The starting design was a 78-residue minibinder that rested its strands and its helix against a largely helical patch of the target, a DUF1311 domain-containing protein from Enterobacterales.

Target sequence: MKVSNFLIITIFFSFSINAAFTEPEMSQLNDINEKYIKEAEIAKKKLNASIKESISNLPKERSNILRLHKLLEEATKEKCRLMILESLNTDAEIASKYECLANEYNSESKFFRSIY

Starting binder sequence: EELKVKSARKPGDDVAFNLRYTLNGKAAEVKIALEGDKFKLALVDPETGKVIDKGEADSPFEAVRKAKRLARKYLESQ

This is the structural model for those sequences.
Amino acid sequence: MKVSNFLIITIFFSFSINAAFTEPEMSQLNDINEKYIKEAEIAKKKLNASIKESISNLPKERSNILRLHKLLEEATKEKCRLMILESLNTDAEIASKYECLANEYNSESKFFRSIY
Amino acid sequence: EELKVKSARKPGDDVAFNLRYTLNGKAAEVKIALEGDKFKLALVDPETGKVIDKGEADSPFEAVRKAKRLARKYLESQ
Repeated sequence: MKVSNFLIITIFFSFSINAAFTEPEMSQLNDINEKYIKEAEIAKKKLNASIKESISNLPKERSNILRLHKLLEEATKEKCRLMILESLNTDAEIASKYECLANEYNSESKFFRSIY
Repeated sequence: EELKVKSARKPGDDVAFNLRYTLNGKAAEVKIALEGDKFKLALVDPETGKVIDKGEADSPFEAVRKAKRLARKYLESQ
């Protein structure tokens, strides 16, 4: 009975050490990634609102505005893929990607607000 | 010859990004930390830990591009 309890406690100590090393190391990286993911989400919501407003002001152009938006989504995907090649498979990949997306969505929002 | 990059994050690193560059068998690391609103860059010799050069940037993309310039300049001079 005593030997079995001692063996269980020993196993649990081994796993504690690995968890401590990974969490502090990843904390700043995770915070920066979350910041840029959130900025891209905000920019995307602003873009969606800008598209809706442009359609409301130019209802006869609805199908053309939606077609342009689709073309811009395809262009943005490829542009940001090219922009992040230098960060690919590094710590900076995620933040660089979402920075690029946020910038593109904000630029697209400006355009859709400018046509009316 | 081709400059290559990978992550070089180590246990205990308190930085945003740690990028290892290699060129023709030679290596350098760029440690990038967010301090306030600025990314601070330190180009480091991985064998000695010596800081060779420094920089700063306003965004992740600018930080990575500047890190590449610092690393290439140093590695080409070696």

Every verdict on binding came from a predicted interface, so both structures and outcomes were computed, not measured.

The binder's V5, S7 and L19 gathered around T90 in a target loop, while its S7, R9 and N18 made polar contacts with the neighboring D91. Binder F17 lay against target L29, I32, D91 and A92. Along the binder's helix, P60 met target Y36 and A95, F61 met target M83, and V64 and K68 reached target E86.

The first step, A33W with E47K, was predicted to be harmless but brought no gain. On the binder's third strand, tryptophan only grazed target Q28, as alanine had, and loop position 47 had no lasting contact with either charge. The starting design remained the parent sequence, the base for further swaps.

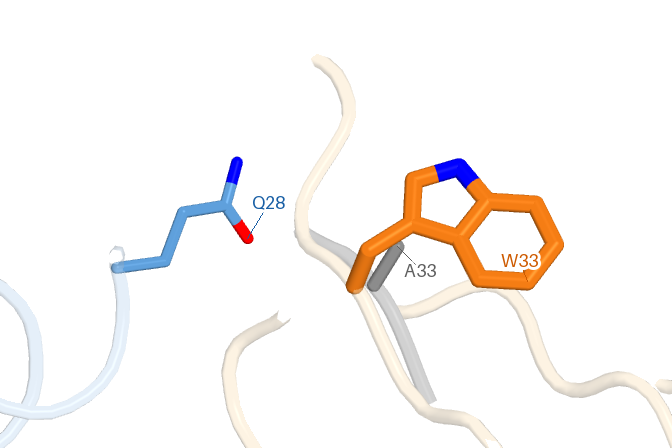
A33W is shown beside target Q28, with the old side chain in gray, the new one in orange and the target in blue. Here and below, any dashes link polar atoms that lie close in one sampled model; the discussion ignores those that don't recur across predictions.

With S7T, F17L and F39L, the modelled interface deteriorated. All three lay on binder strands. T7 hydrogen-bonded to the backbone of target D91, and L39 settled against target I32, but L17 lost the phenylalanine's contacts with target L29 and I32. Leucine may have been too small to span that hydrophobic patch, though its effect was not isolated.

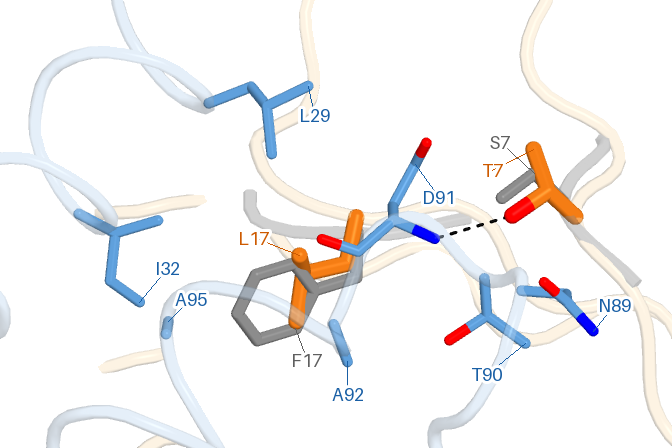
F17L and S7T are shown with target L29, I32, T90, D91 and A92.

The calculation disfavored K54V with P60L. Strand position 54 stayed out of the interface. At the start of the binder's helix, leucine kept proline's partners and added target S96 and E99, but binder S59 lost its hydrogen bond to E99, and binder V64 and K68 no longer leaned on target E86. The larger residue may have changed how the helix sat.

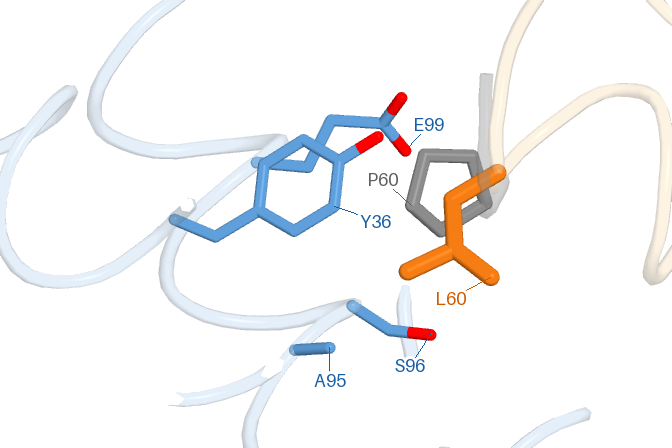
P60L is shown among target Y36, A95, S96 and E99.

K6Y and N18R were predicted to be tolerated, leaving the parent sequence as it was. Binder position 6 only brushed target T90 before and after. Position 18 bonded to target D91 through its backbone, which arginine could offer as well as asparagine.

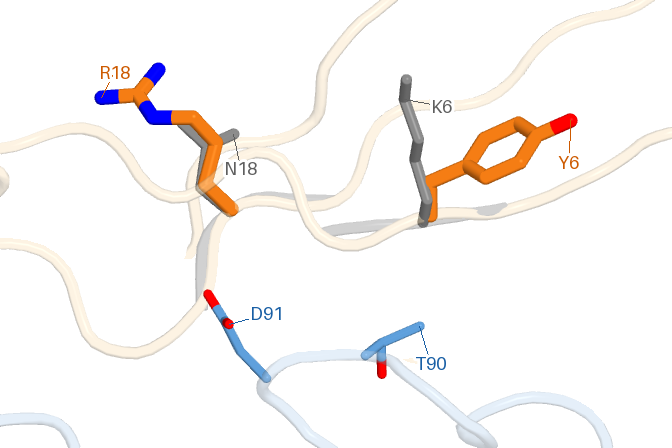
N18R and K6Y are shown near target T90 and D91.

The variant carrying R9K and A16V was expected to be a much weaker binder. R9 had reached from a binder loop to touch target L29 and form a salt bridge with D91, whereas lysine held no stable contact. Binder position 16 lost its backbone hydrogen bond to target Q28, and the whole binder shifted. Lysine keeps the charge but lacks arginine's broad, flat hydrogen-bonding group, which may have mattered, as may the valine.

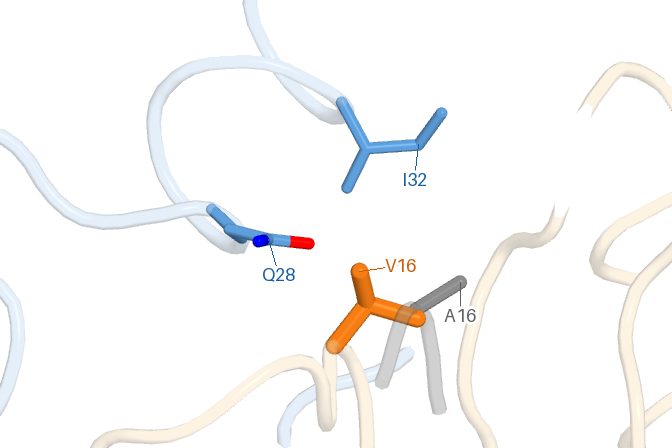
A16V is shown with target Q28 and I32.

Next came K6S and F61M, and the modelled interface improved. Binder S6 stayed at the margin. On the helix, M61 gave up the phenylalanine's contact with target M83 for target S96, E99 and C100, keeping its backbone hydrogen bond to E99. The flexible methionine plausibly fitted this surface better than a rigid ring, although the swaps were not tested apart. Both entered the parent sequence.

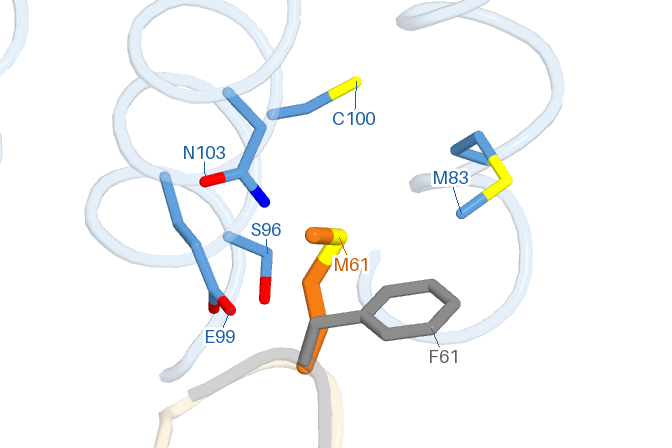
F61M is shown among target M83, S96, E99, C100 and N103.

A16L, F17S and F39V together were predicted to be severely damaging. In the parent sequence, binder F17 had covered target L29, I32, D91, A92 and A95, with F39 also against I32 and the A16 backbone bonded to target Q28. The variant could not be placed reliably, so the loss of hydrophobic bulk was only a possible cause.

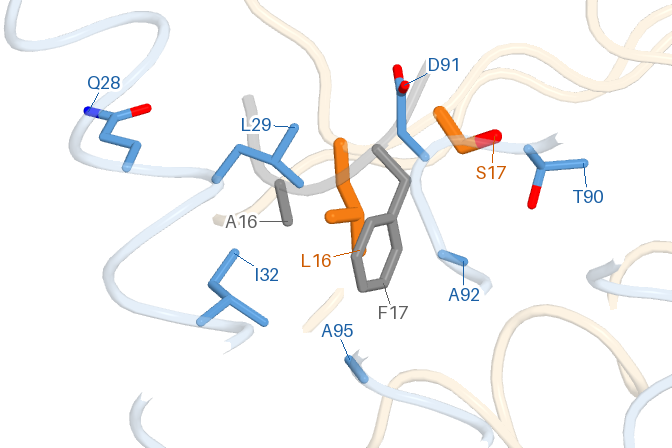
F17S and A16L are shown with target Q28, L29, I32, D91 and A92.

The calculation strongly disfavored V15T with F17R. Again it found no dependable binding arrangement. Binder V15, in a loop, had only skimmed target Q28 and L29, so suspicion fell mainly on putting a charged arginine where F17 had faced a largely nonpolar surface.

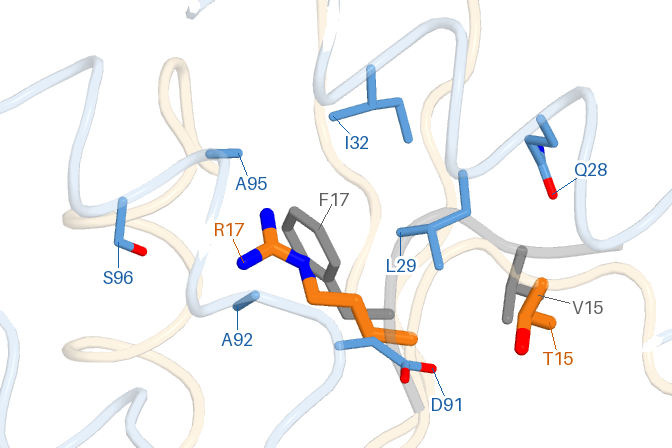
F17R and V15T are shown with target Q28, L29, I32, D91 and A92.

A step combining R9V, A16M and F39R was predicted to be very harmful, and the binder's position became uncertain. Valine could not replace the salt bridge from binder R9 to target D91, and arginine brought a charge where F39 had touched target I32. Either could have contributed, as could the added bulk at binder position 16, near target Q28.

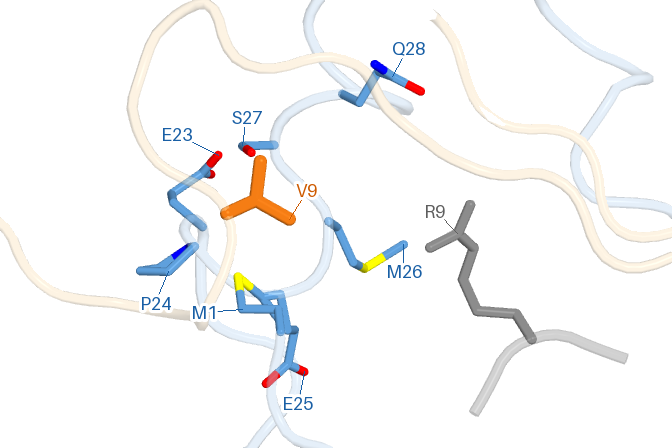
R9V is shown with the variant laid onto the earlier design's pose, near target E23, P24, E25, M26, S27 and Q28.

Under F17K and P60H, the modelled interface deteriorated sharply. Binder K17 kept only target D91 from the ring's former partners. H60 made hydrogen bonds with target Y36 and E99, but the binder moved, and its A16, L19 and S59 lost their holds on target Q28, T90 and E99, respectively. The new polar contacts apparently did not make up for the losses.

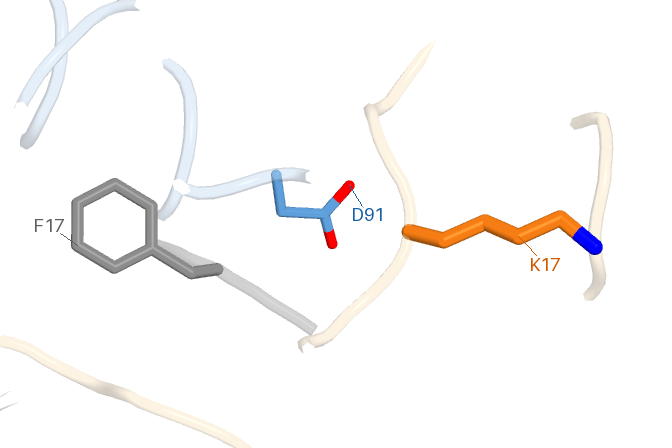
F17K is shown beside target D91, with the old binder laid onto the new pose.

D14E, F17Y and N18S were expected to give a weaker binder. Loop position 14 remained peripheral. Binder Y17 kept target L29, D91 and A92 but lost I32 and A95, and binder S18 lacked the earlier backbone bond to D91. Even one added hydroxyl may have suited the nonpolar patch poorly, though the change at position 18 offered another explanation.

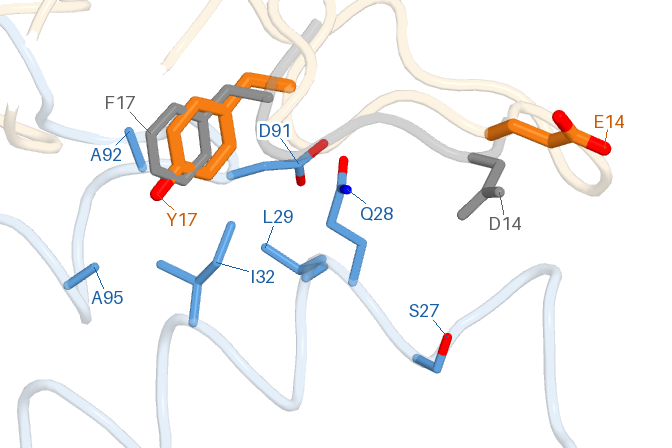
F17Y and D14E are shown with target Q28, L29, I32, D91, A92 and A95.

Pairing P60L with M61F was predicted to be highly damaging. The restored phenylalanine returned to target M83, giving up methionine's fit against target S96, E99 and C100. Leucine again reached S96, while across the interface binder R9 lost its salt bridge to target D91 and binder N18 its backbone bond. Changes on the helix thus seemed able to disturb distant contacts.

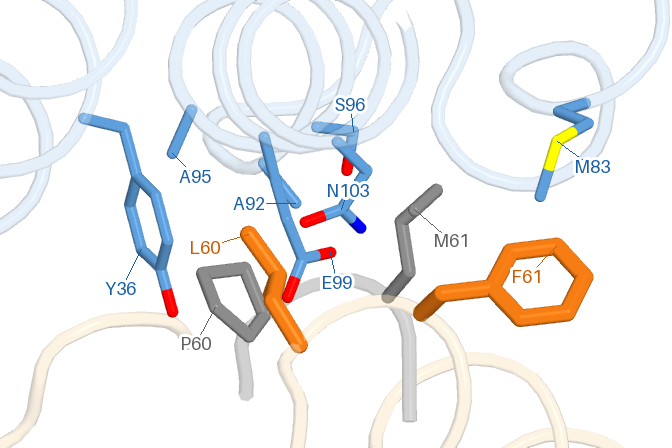
P60L and M61F are shown with target Y36, M83, A95, S96 and E99.

The calculation favored S7N, A33W and D58S. On the binder's first strand, serine had offered just a hydrogen bond to target D91. Asparagine kept it, bonded to the D91 backbone as well, and nestled against target T90 and D91. Binder W33 and S58 made only glancing contact with target Q28 and Y36, so the longer amide side chain was the likeliest contributor, though it was not tested alone. Some contacts lapsed, including binder F17 with target I32 and binder N18 with D91. All three swaps joined the parent sequence.

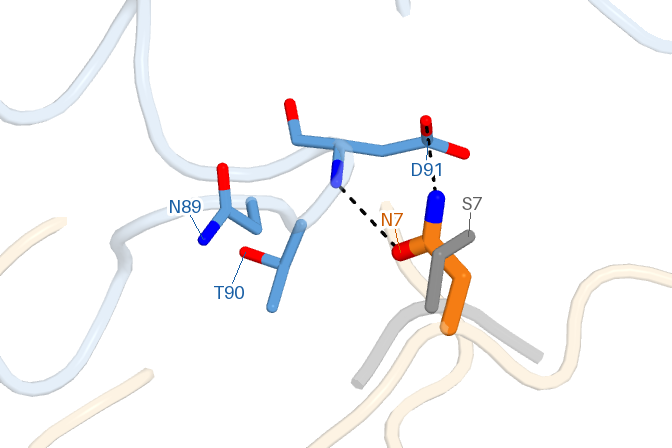
S7N is shown beside target N89, T90 and D91.

R9E, F17H and R65M produced what was expected to be a far weaker binder. Binder E9 lost arginine's links to target E25, L29 and D91, as might be expected of an acid facing other acids. H17 retained only target A92, and helix position 65 remained marginal. Charge reversal and a smaller, more polar ring could both have played a part.

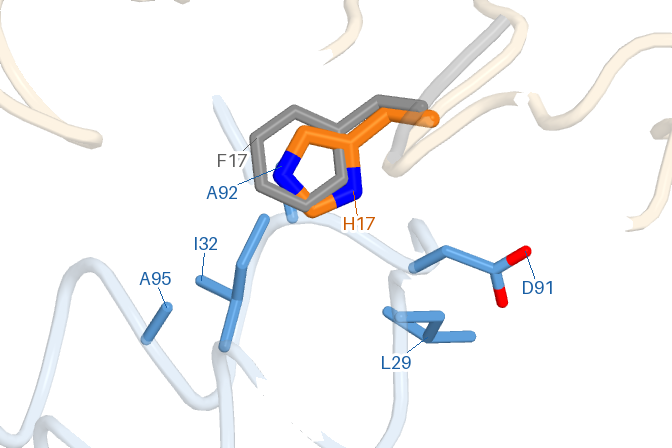
F17H is shown with target L29, I32, D91, A92 and A95.

The modelled interface deteriorated greatly with N7R and P60L. Binder R7 made a salt bridge to target D91 and a backbone bond with N89, but lost asparagine's contacts with T90 and the D91 backbone. Around L60, binder S59 let go of target E99 and binder M61 of target S96. Each variant containing P60L had been disfavored, which suggested a cost to replacing proline, a residue well suited to the start of a helix.

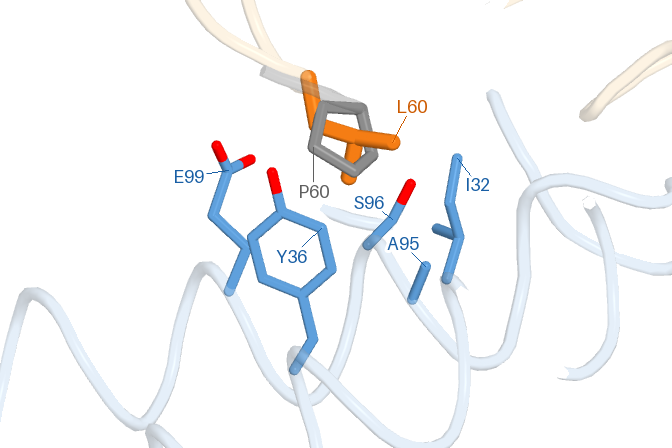
P60L is shown with target I32, Y36, A95, S96 and E99.

P11R with V64H was predicted to be very harmful. Binder loop position 11 hardly met target E25 in either form. On the helix, H64 kept valine's contact with target E86, added S87 and A92, and hydrogen-bonded to S87. The contacts did not explain this outcome.

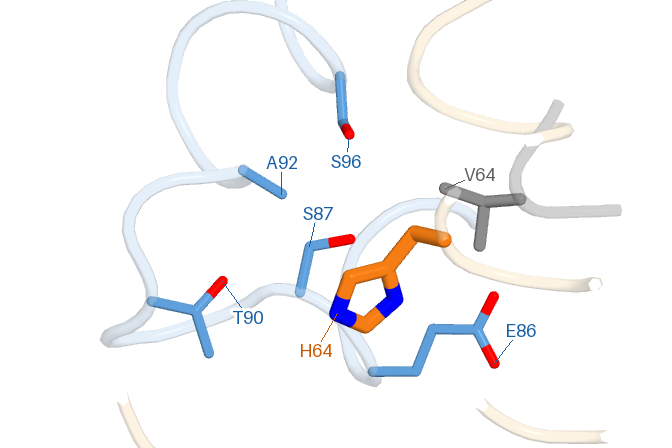
V64H is shown among target E86, S87, T90, A92 and S96.

N7S and M61F, both returns to starting residues, were strongly disfavored by the calculation. Binder S7 kept only its hydrogen bond to target D91, and the F61 side chain went back to target M83. Since S6, W33 and S58 were still present, N7 and M61 evidently mattered as a pair, though their separate shares remained unknown.

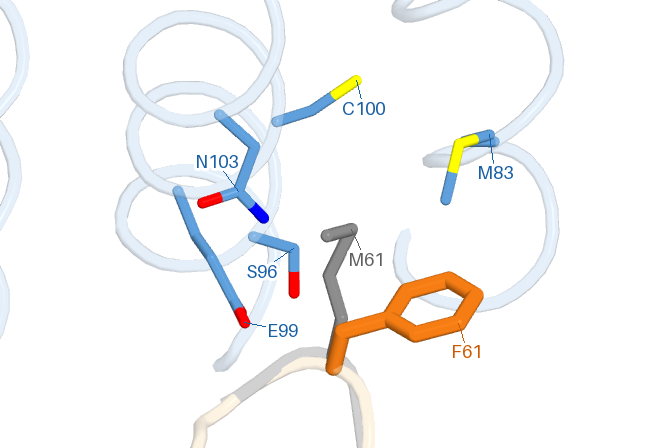
M61F is shown with target M83, S96, E99, C100 and N103.

After D14P and V15S, the modelled interface was about as good as before. In this binder loop, proline still bonded to target Q28 through the backbone, and serine stayed at the fringe. Binder A16 lost its bond to Q28, while binder M61 gained contact with target M83. Neither swap was kept.

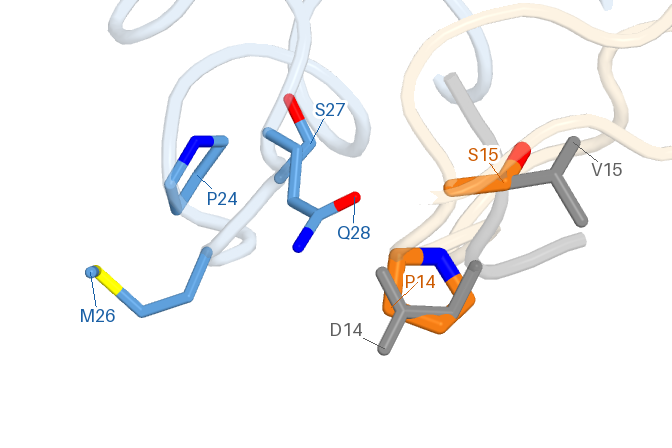
D14P and V15S are shown near target P24, M26, S27 and Q28.

The best design overall carried K6S, S7N, A33W, D58S and F61M. It was expected to be a far stronger binder than the starting design, and its interface was predicted with confidence.

Final binder sequence: EELKVSNARKPGDDVAFNLRYTLNGKAAEVKIWLEGDKFKLALVDPETGKVIDKGEASSPMEAVRKAKRLARKYLESQ

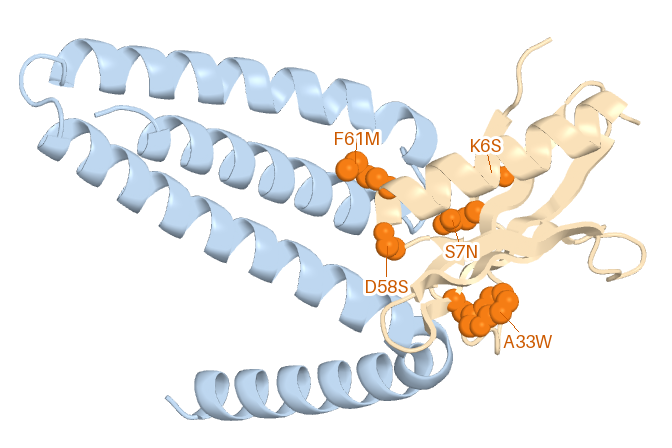
The whole final complex is shown with the target in pale blue, the binder in pale orange and the side chains that differ from the start as orange spheres.

The predictions favored a binder that surrounded the target's T90 and D91, with asparagine at position 7 for hydrogen bonds, arginine at 9 for the salt bridge, and nonpolar V5 and L19 against T90. They favored phenylalanine at binder position 17, over target L29 and A92, with binder L34 and F39 covering target I32. On the binder's helix, the preferred set was proline at 60 against target Y36 and A95, flexible methionine at 61 against target S96, E99 and C100, and V64 and K68 beside target E86. Hydrogen bonds from binder S59 to target E99, and from the binder's backbone to target E25 and Q28, completed the site.

Peripheral binder positions such as 6, 33 and 47 accepted the swaps tried. The changes to avoid, as far as these combined swaps could show, were replacing R9, putting a smaller or more polar residue at 17, adding bulk at 60 or histidine at 64, and returning to phenylalanine at 61. Extra contacts alone did not ensure stronger predicted binding, particularly when established ones were lost.